# Side-chain swaps in a minibinder against an Acetobacter DUF2147 protein

The target is a DUF2147 domain-containing protein from Acetobacter, and the starting design is a 67-residue minibinder with two helices.

Target sequence: MRARLLPCLCRAFFLSVGMSAAALPAFADKPTGEWVGMLVTDQGTCPDHQDSILQVETDRVAFTPATGTLVLRGKPDKNFTRLHAQLMLKDKDGKPLPWVFEGQPDGDSIKGVFGTPNCRAHIVLHRPQGSAWKNFMGD

Starting design: NLLFFIIVFIFALIIGILEAQISYLKEKAKKEKSKKKKEKIEDGIPGLLREKYKYEKMRNDFIKENQ

Modelled complex:
Amino acid sequence: MRARLLPCLCRAFFLSVGMSAAALPAFADKPTGEWVGMLVTDQGTCPDHQDSILQVETDRVAFTPATGTLVLRGKPDKNFTRLHAQLMLKDKDGKPLPWVFEGQPDGDSIKGVFGTPNCRAHIVLHRPQGSAWKNFMGD
Amino acid sequence: NLLFFIIVFIFALIIGILEAQISYLKEKAKKEKSKKKKEKIEDGIPGLLREKYKYEKMRNDFIKENQ
């Protein structure tokens, strides 16, 4: 009887400790690093001819649409649940031309939207395959 | 087969050059004290990242197709 109770108690204790350790998400599953995807234009004409790059750091977000020369910048929220970046441009008349990106982590990807006064697009961002392969090889 | 090795080696050279350029710009940006100049240097990095990831995918696809 005692030996049967001891294995059950150790198993229950071990599971409880494991669950407590997994409850520290602030250091796990951060969306930091580089992400890549192609914009899919929903309305108007967005820069969708090449891959876009999203760079996420603890204190900054940078989104570079396919143009490669215009970088939208912002800061993540404290939980990394909203990734916002923008760039305020002006036309030749001084009228605002905001470029805006909003993204949310969704499993192994980031789902986002991109907009200007002239277009709207959506994007699904993934980790670069070469980067994932490099991490797998233990570099 | 010799051709396979040569092609994979060429991919490694292209990717290695791009990685070196990215690392150089990152280190240059770290040393820059002016926020405006720092951001100008950083603006060159995403284009290089896009090219590197493109060639990495091409290399991986080539290896997968020819192994």
């Amino acid at each position: 009887m005692r030996a049967r109770l001891l294995p059950c108690l150790c198993r229950a204790f071990f599971l409880s400790v494991g669950m407590s350790a997994a409850a520290l998400p602030a250091f796990a599953d951060k969306p930091t690093g580089e992400w890549v995807g192609m914009l899919v234009t929903d309305q108007g004409t967005c820069p969708d001819h090449q891959d876009s790059i999203l760079q996420v750091e603890t204190d900054r977000v940078a989104f570079t649409p396919a143009t490669g020369t215009l970088v939208l910048r912002g800061k993540p929220d404290k939980n990394f649940t909203r990734l916002h970046a923008q760039l305020m441009l002006k036309d030749k008349d001084g009228k605002p031309l905001p470029w805006v990106f909003e993204g949310q982590p969704d499993g192994d990807s980031i789902k986002g939207v991109f907009g200007t006064p002239n277009c709207r697009a959506h994007i699904v961002l993934h980790r670069p395959q070469g980067s994932a392969w490099k991490n797998f090889m233990g570099d | 087969n010799l051709l396979f090795f040569i092609i994979v080696f060429i991919f490694a050279l292209i990717i290695g050059i791009l990685e070196a350029q990215i690392s150089y710009l990152k280190e240059k940006a770290k040393k820059e004290k002016s926020k405006k100049k720092k951001e100008k240097i950083e603006d060159g990095i995403p284009g290089l990242l896009r090219e590197k990831y493109k060639y990495e995918k091409m290399r991986n696809d080539f290896i997968k197709e020819n192994q």

The binder meets the target mainly through helix 2. Its acidic residues E39, E42 and D43 form salt bridges with target R73. Farther along, binder P46 rests on target T64, binder L49 lies against target E34 and Q55, and binder R50 hydrogen-bonds to target Q50. Binder Y53 sits against target E34, I53 and P128 and hydrogen-bonds to that glutamate, which also pairs with binder K26 from helix 1.

All structures and binding outcomes here are computed rather than measured. Each variant is built on the best design so far, called the template.

## Variant 1: Y53Q

With Y53Q in place, predicted binding falls sharply. The tyrosine ring covers target I53 and P128, whereas the glutamine variant cannot be placed reliably. Glutamine can still hydrogen-bond, so the missing ingredient is probably the broad nonpolar face of the ring.

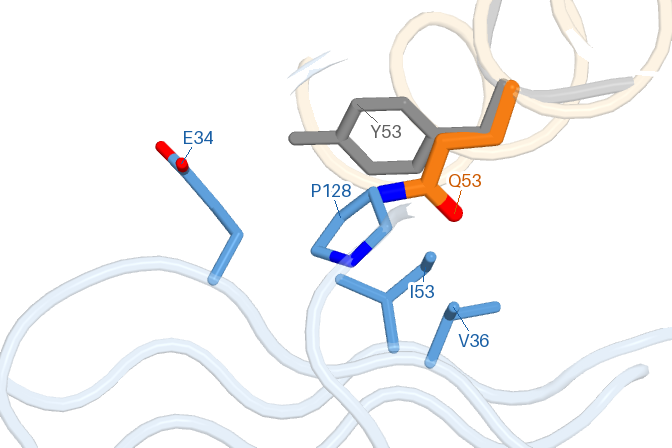
Y53Q laid onto the earlier pose, with the old side chain gray, the new one orange, and target E34, V36, I53 and P128 blue. Each close-up shows one of several predicted models, with close polar atoms joined by dashes; the text follows the consensus of the predictions, so the two can differ.

## Variant 2: E19Y/E39K

The E19Y/E39K variant is predicted to be a weaker binder than the template. Binder E19 has no steady partner, but E39 holds target R73 through a salt bridge and a backbone hydrogen bond. The new pose is uncertain. Repulsion between lysine and arginine is a plausible cause, although neither swap is tested alone.

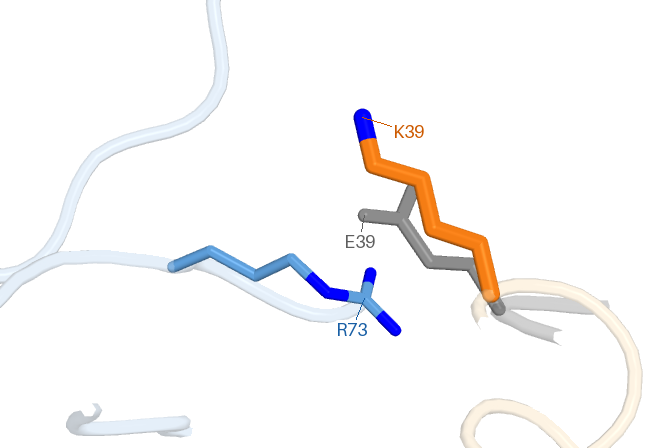
E39K beside target R73.

## Variant 3: P46Y

With P46Y, the design likely ranks far below the template in predicted binding. The compact proline sits directly on target T64, and no dependable pose emerges with tyrosine. A large ring here may hold helix 2 away from the target's strands.

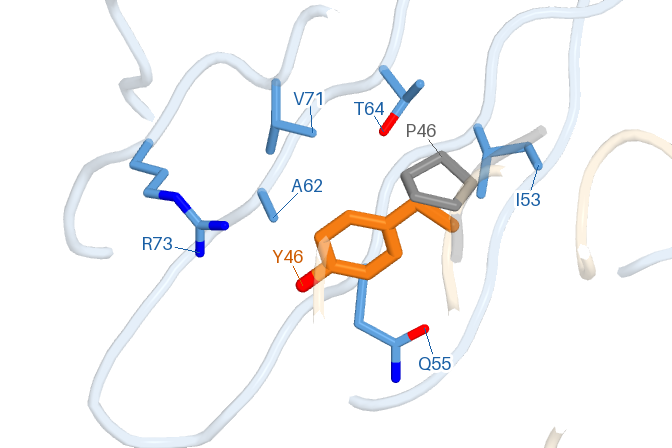
P46Y among target I53, Q55, A62, T64, V71 and R73.

## Variant 4: E19F/P46G

If the binder takes on E19F/P46G, its engagement with the target is expected to be impaired. Binder position 19 still has no steady contact, while G46 only grazes target I53, Q55 and T64. Binder L49 gains target I53, and binder R50 bonds to the backbone of target P65, without making up the difference. Glycine may underfill the site or loosen the helix, though E19F could also contribute.

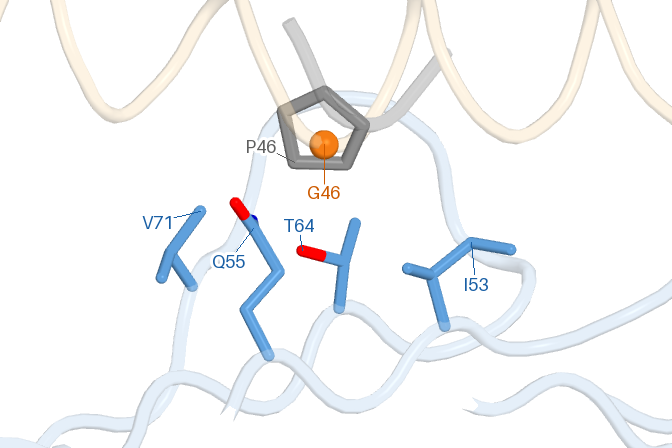
P46G with target I53, Q55, T64 and V71.

## Variant 5: E42D

Compared with the template, E42D produces much looser modelled binding. Binder E42 forms a salt bridge with target R73, and the aspartate variant has no trustworthy placement. The swap keeps the charge but removes a methylene group, which suggests that reach matters here.

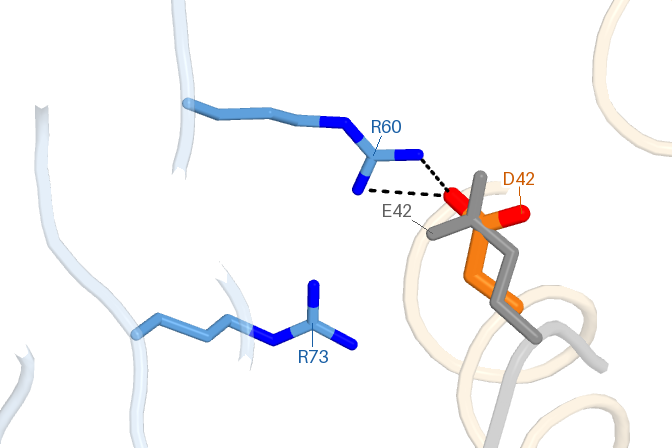
E42D near target R60 and R73.

## Variant 6: L49E/Y55F

The L49E/Y55F binder is predicted to bind far more weakly than the template. Binder L49 lies against target E34 and Q55, while binder Y55 has no steady contact. The variant's position is unresolved, but an acid in place of leucine would plausibly lose nonpolar contact and repel target E34. The effect of Y55F cannot be separated, and the starting design remains the template.

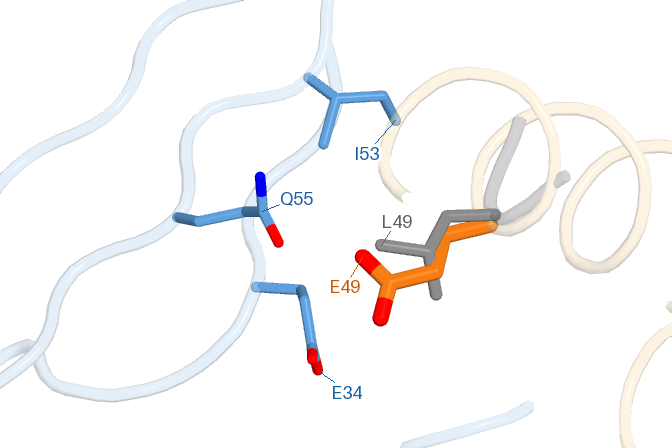
L49E laid onto the earlier pose, with target E34, I53 and Q55.

## Variant 7: R59A

With R59A in place, predicted binding rises. The arginine on helix 2 only brushes target W133, whereas alanine settles against it. Binder A12 and I15 on helix 1 and I63 on helix 2 now meet the same tryptophan.

Removing a long, charged side chain appears to open a nonpolar recess between the helices, so a smaller residue can enlarge an interface by giving its neighbours access. This variant becomes the template.

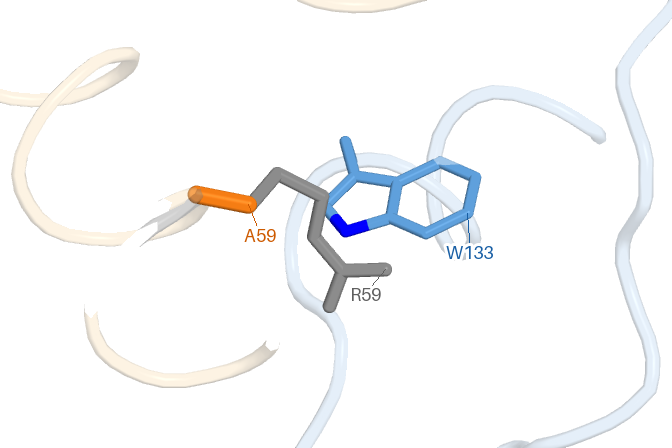
R59A and target W133, with the old binder laid onto the new pose.

## Variant 8: Y53F/N60S

The Y53F/N60S variant is predicted to be a much stronger binder than the template. In the template, binder Y53 no longer hydrogen-bonds to target E34, so its hydroxyl may be dispensable. Phenylalanine keeps the contacts with target V36, I53 and P128 and also lies against E34.

Binder N60 rests on target Q129 and A132, while the smaller serine nestles against target G130 and A132 and hydrogen-bonds to the backbone of G130 and W133. Elsewhere, binder V8 gains target F136, binder F11 gains target W133, and binder E39 regains its salt bridge to target R73. Either swap or both could drive the improvement, and both join R59A in the template.

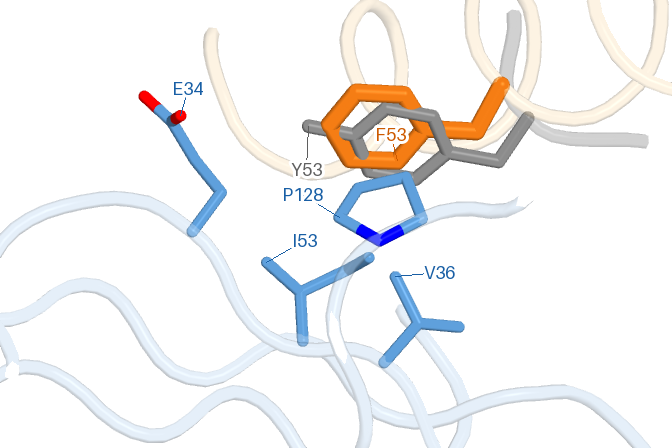
Y53F with target E34, V36, I53 and P128.

## Variant 9: S60D

With S60D, the design likely ranks below the template in computed binding. Serine bonds to the backbone of target G130 and W133, and aspartate to that of S131, A132 and W133. Some contacts appear elsewhere, but binder A12, K57 and Q67 lose target W133, Q129 and F136, respectively. The cost of partly burying a charge may outweigh the new hydrogen bonds.

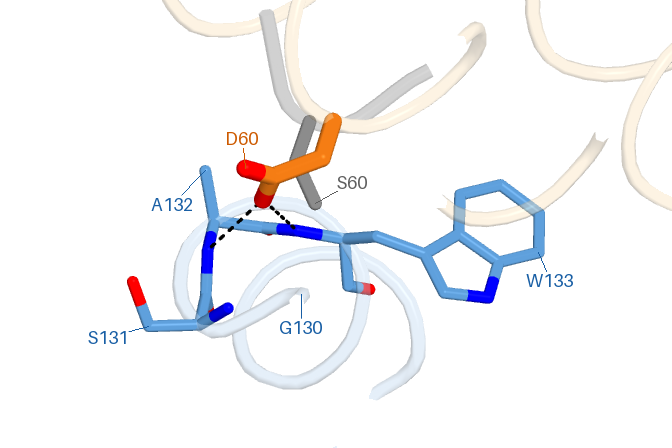
S60D beside target G130, S131, A132 and W133.

## Variant 10: D43N/E56M

If the binder takes on D43N/E56M, its predicted engagement is likely preserved. Binder N43 stays against target V71 and trades the salt bridge with target R73 for a hydrogen bond. Binder M56 keeps target W133 and adds K134. Meanwhile, binder E39 loses its backbone hydrogen bond to target R73. The swaps may each be neutral or may cancel out, and neither is carried forward.

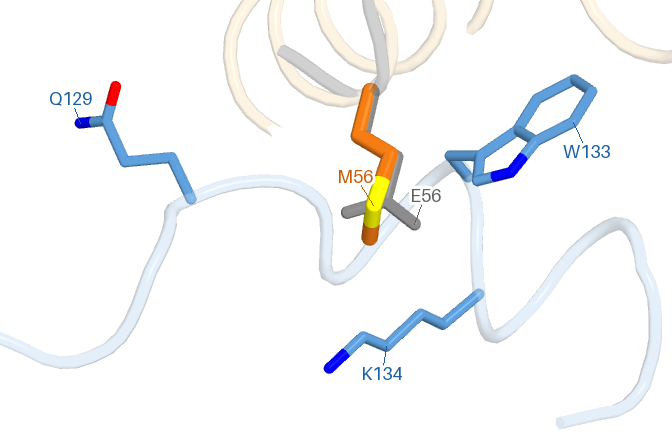
E56M with target Q129, W133 and K134.

## Variant 11: A12F/L49V

Against the template, A12F/L49V produces far looser predicted binding. Binder A12 touches target W133, and binder L49 touches target E34 and Q55, but the variant finds no convincing arrangement. Phenylalanine may crowd the tryptophan's recess, while valine is shorter than leucine and less suited to a helix. Either could be responsible.

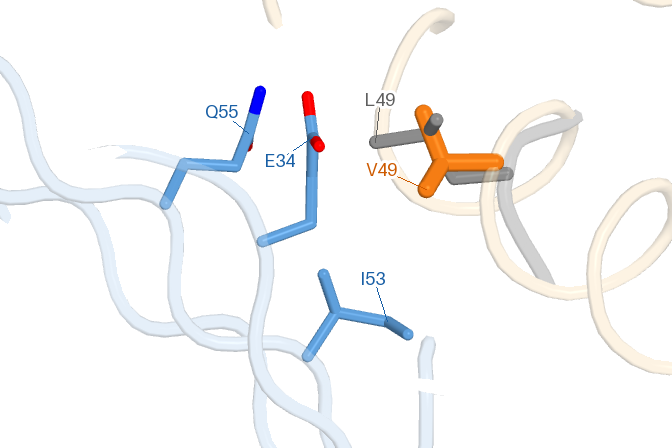
L49V laid onto the earlier pose, with target E34, I53 and Q55.

## Variant 12: F53W/Q67S

The F53W/Q67S binder is computed to bind more weakly than the template. Tryptophan meets the same target residues as phenylalanine, while serine at the binder's tail gives up target F136. Binder E39 also loses its salt bridge to target R73, and binder D43 loses target V71. The larger ring may shift helix 2, but the lost tail contact could matter too.

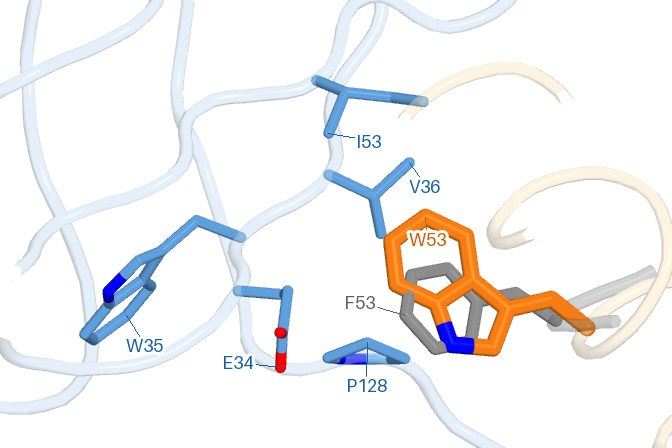
F53W among target E34, W35, V36, I53 and P128.

## Variant 13: G44F

With G44F in place, predicted binding stays about level. Neither residue at this helix 2 position makes steady contact with the target, which probably explains why the bulk is tolerated. Binder R50 gains target I53, and binder Q67 loses target F136. The template keeps its glycine.

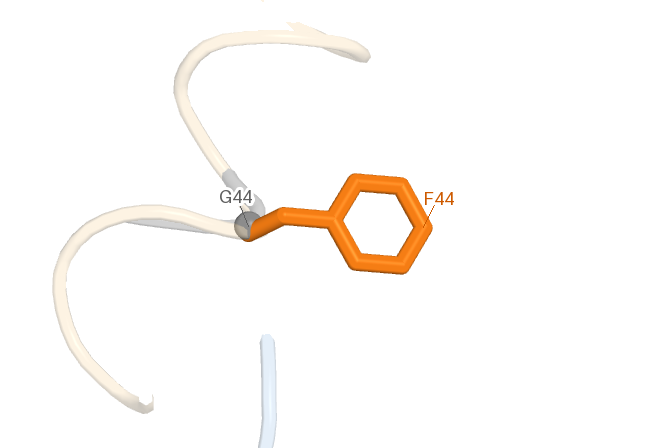
G44F with the old binder laid onto the new pose and no target residue near enough to draw.

## Variant 14: E42D

On the current template, the E42D variant is predicted to be a weaker binder. Glutamate forms a salt bridge with target R73, whereas aspartate only skims target R60 and R73. This supports the earlier inference about reach. The penalty is milder than in variant 5, perhaps because the contacts around target W133 now help hold the binder in place.

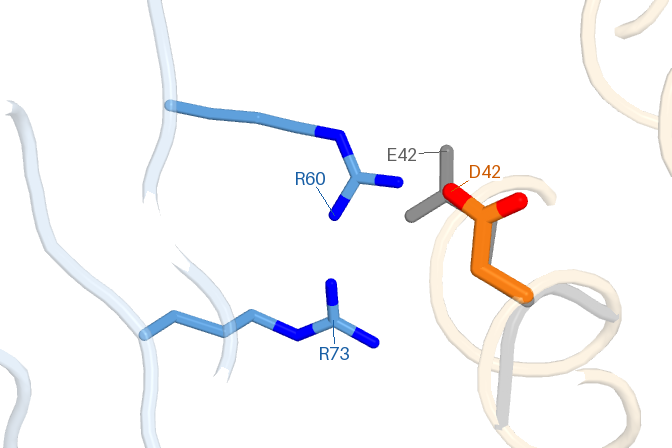
E42D with target R60 and R73.

## Variant 15: F53R/S60D

With F53R/S60D, the design is expected to rank far below the template as a binder. Binder F53 covers target V36, I53 and P128, and binder S60 bonds to the target backbone. With both replaced, the model cannot settle on a pose. S60D alone is already unfavourable, and a charge on the nonpolar patch probably adds to the cost.

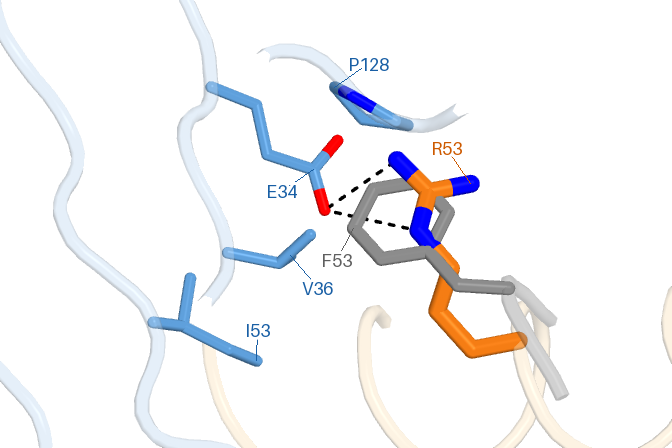
F53R with target E34, V36, I53 and P128.

## Variant 16: E56D

If the binder takes on E56D, its modelled engagement will likely be severely impaired. Glutamate lies against target W133, whereas aspartate hydrogen-bonds to it, and binder F11 loses its contact with that ring. Target K134 gains a salt bridge with binder E19 but also comes near the like-charged binder K52. Since methionine is tolerated here in variant 10, a side chain long enough to line the tryptophan may matter more than charge.

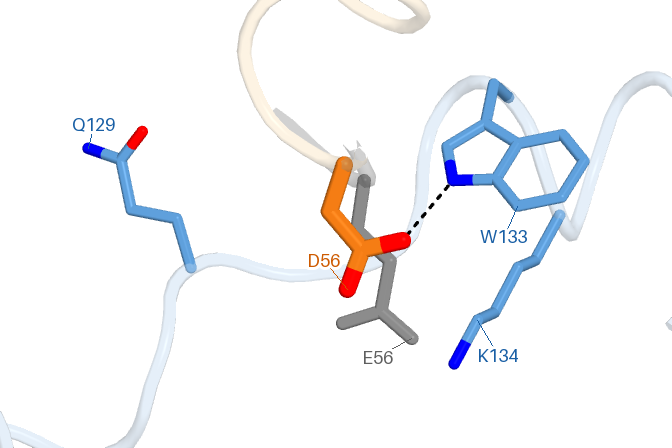
E56D beside target Q129, W133 and K134.

## Variant 17: F53R

Compared with the template, F53R alone produces much looser predicted binding. Phenylalanine sits on target E34, V36, I53 and P128, while the arginine variant yields no reliable complex. The swap is therefore costly even without S60D. Any attraction to target E34 apparently cannot replace a ring on the neighbouring nonpolar surface.

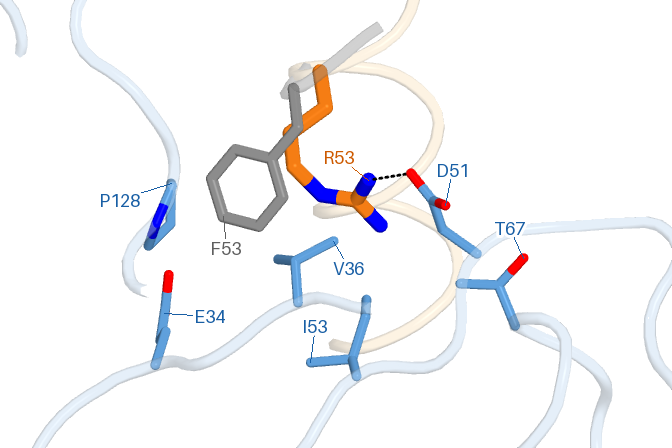
F53R among target E34, V36, D51, I53, T67 and P128.

## The final design: Y53F/R59A/N60S

The best design is variant 8, which carries Y53F/R59A/N60S. It is predicted to bind far better than the starting design, and its interface is modelled with confidence.

Final sequence: NLLFFIIVFIFALIIGILEAQISYLKEKAKKEKSKKKKEKIEDGIPGLLREKFKYEKMASDFIKENQ

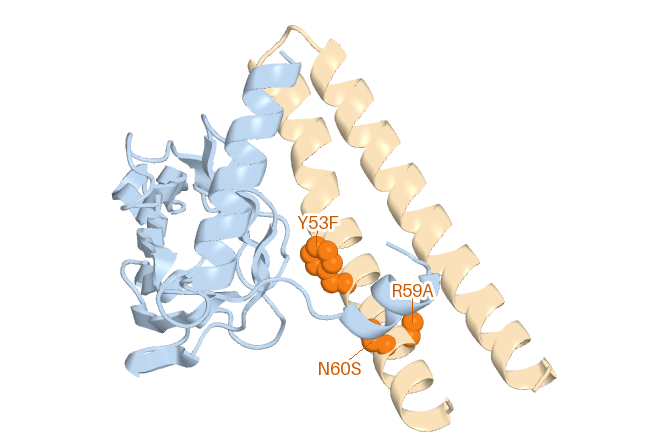
The final complex, with the target pale blue, the binder pale orange, and the Y53F/R59A/N60S side chains as orange spheres.

## What this target wants from a binder

Around target R73, the predictions favor acidic residues at binder positions 39, 42 and 43, with the full length of glutamate at 42. Asparagine at 43 is tolerated and lysine at 39 looks unfavourable, though each appears only alongside another swap.

In the middle of helix 2, they favor compact proline at 46, leucine at 49, and an aromatic ring at 53 over target V36, I53 and P128. The best design has phenylalanine there. Avoid tyrosine at 46 and glutamine or arginine at 53. Paired swaps also cast doubt on glycine at 46, glutamate or valine at 49, and tryptophan at 53.

For target W133 and F136, the predictions favor a nonpolar cradle formed by binder F4, V8, F11, A12, I15 and I63, with small alanine at 59 leaving room for the tryptophan. Beside it, they favor a long side chain at binder position 56 and a small, neutral serine at 60 that bonds to the target backbone. Avoid aspartate at both positions.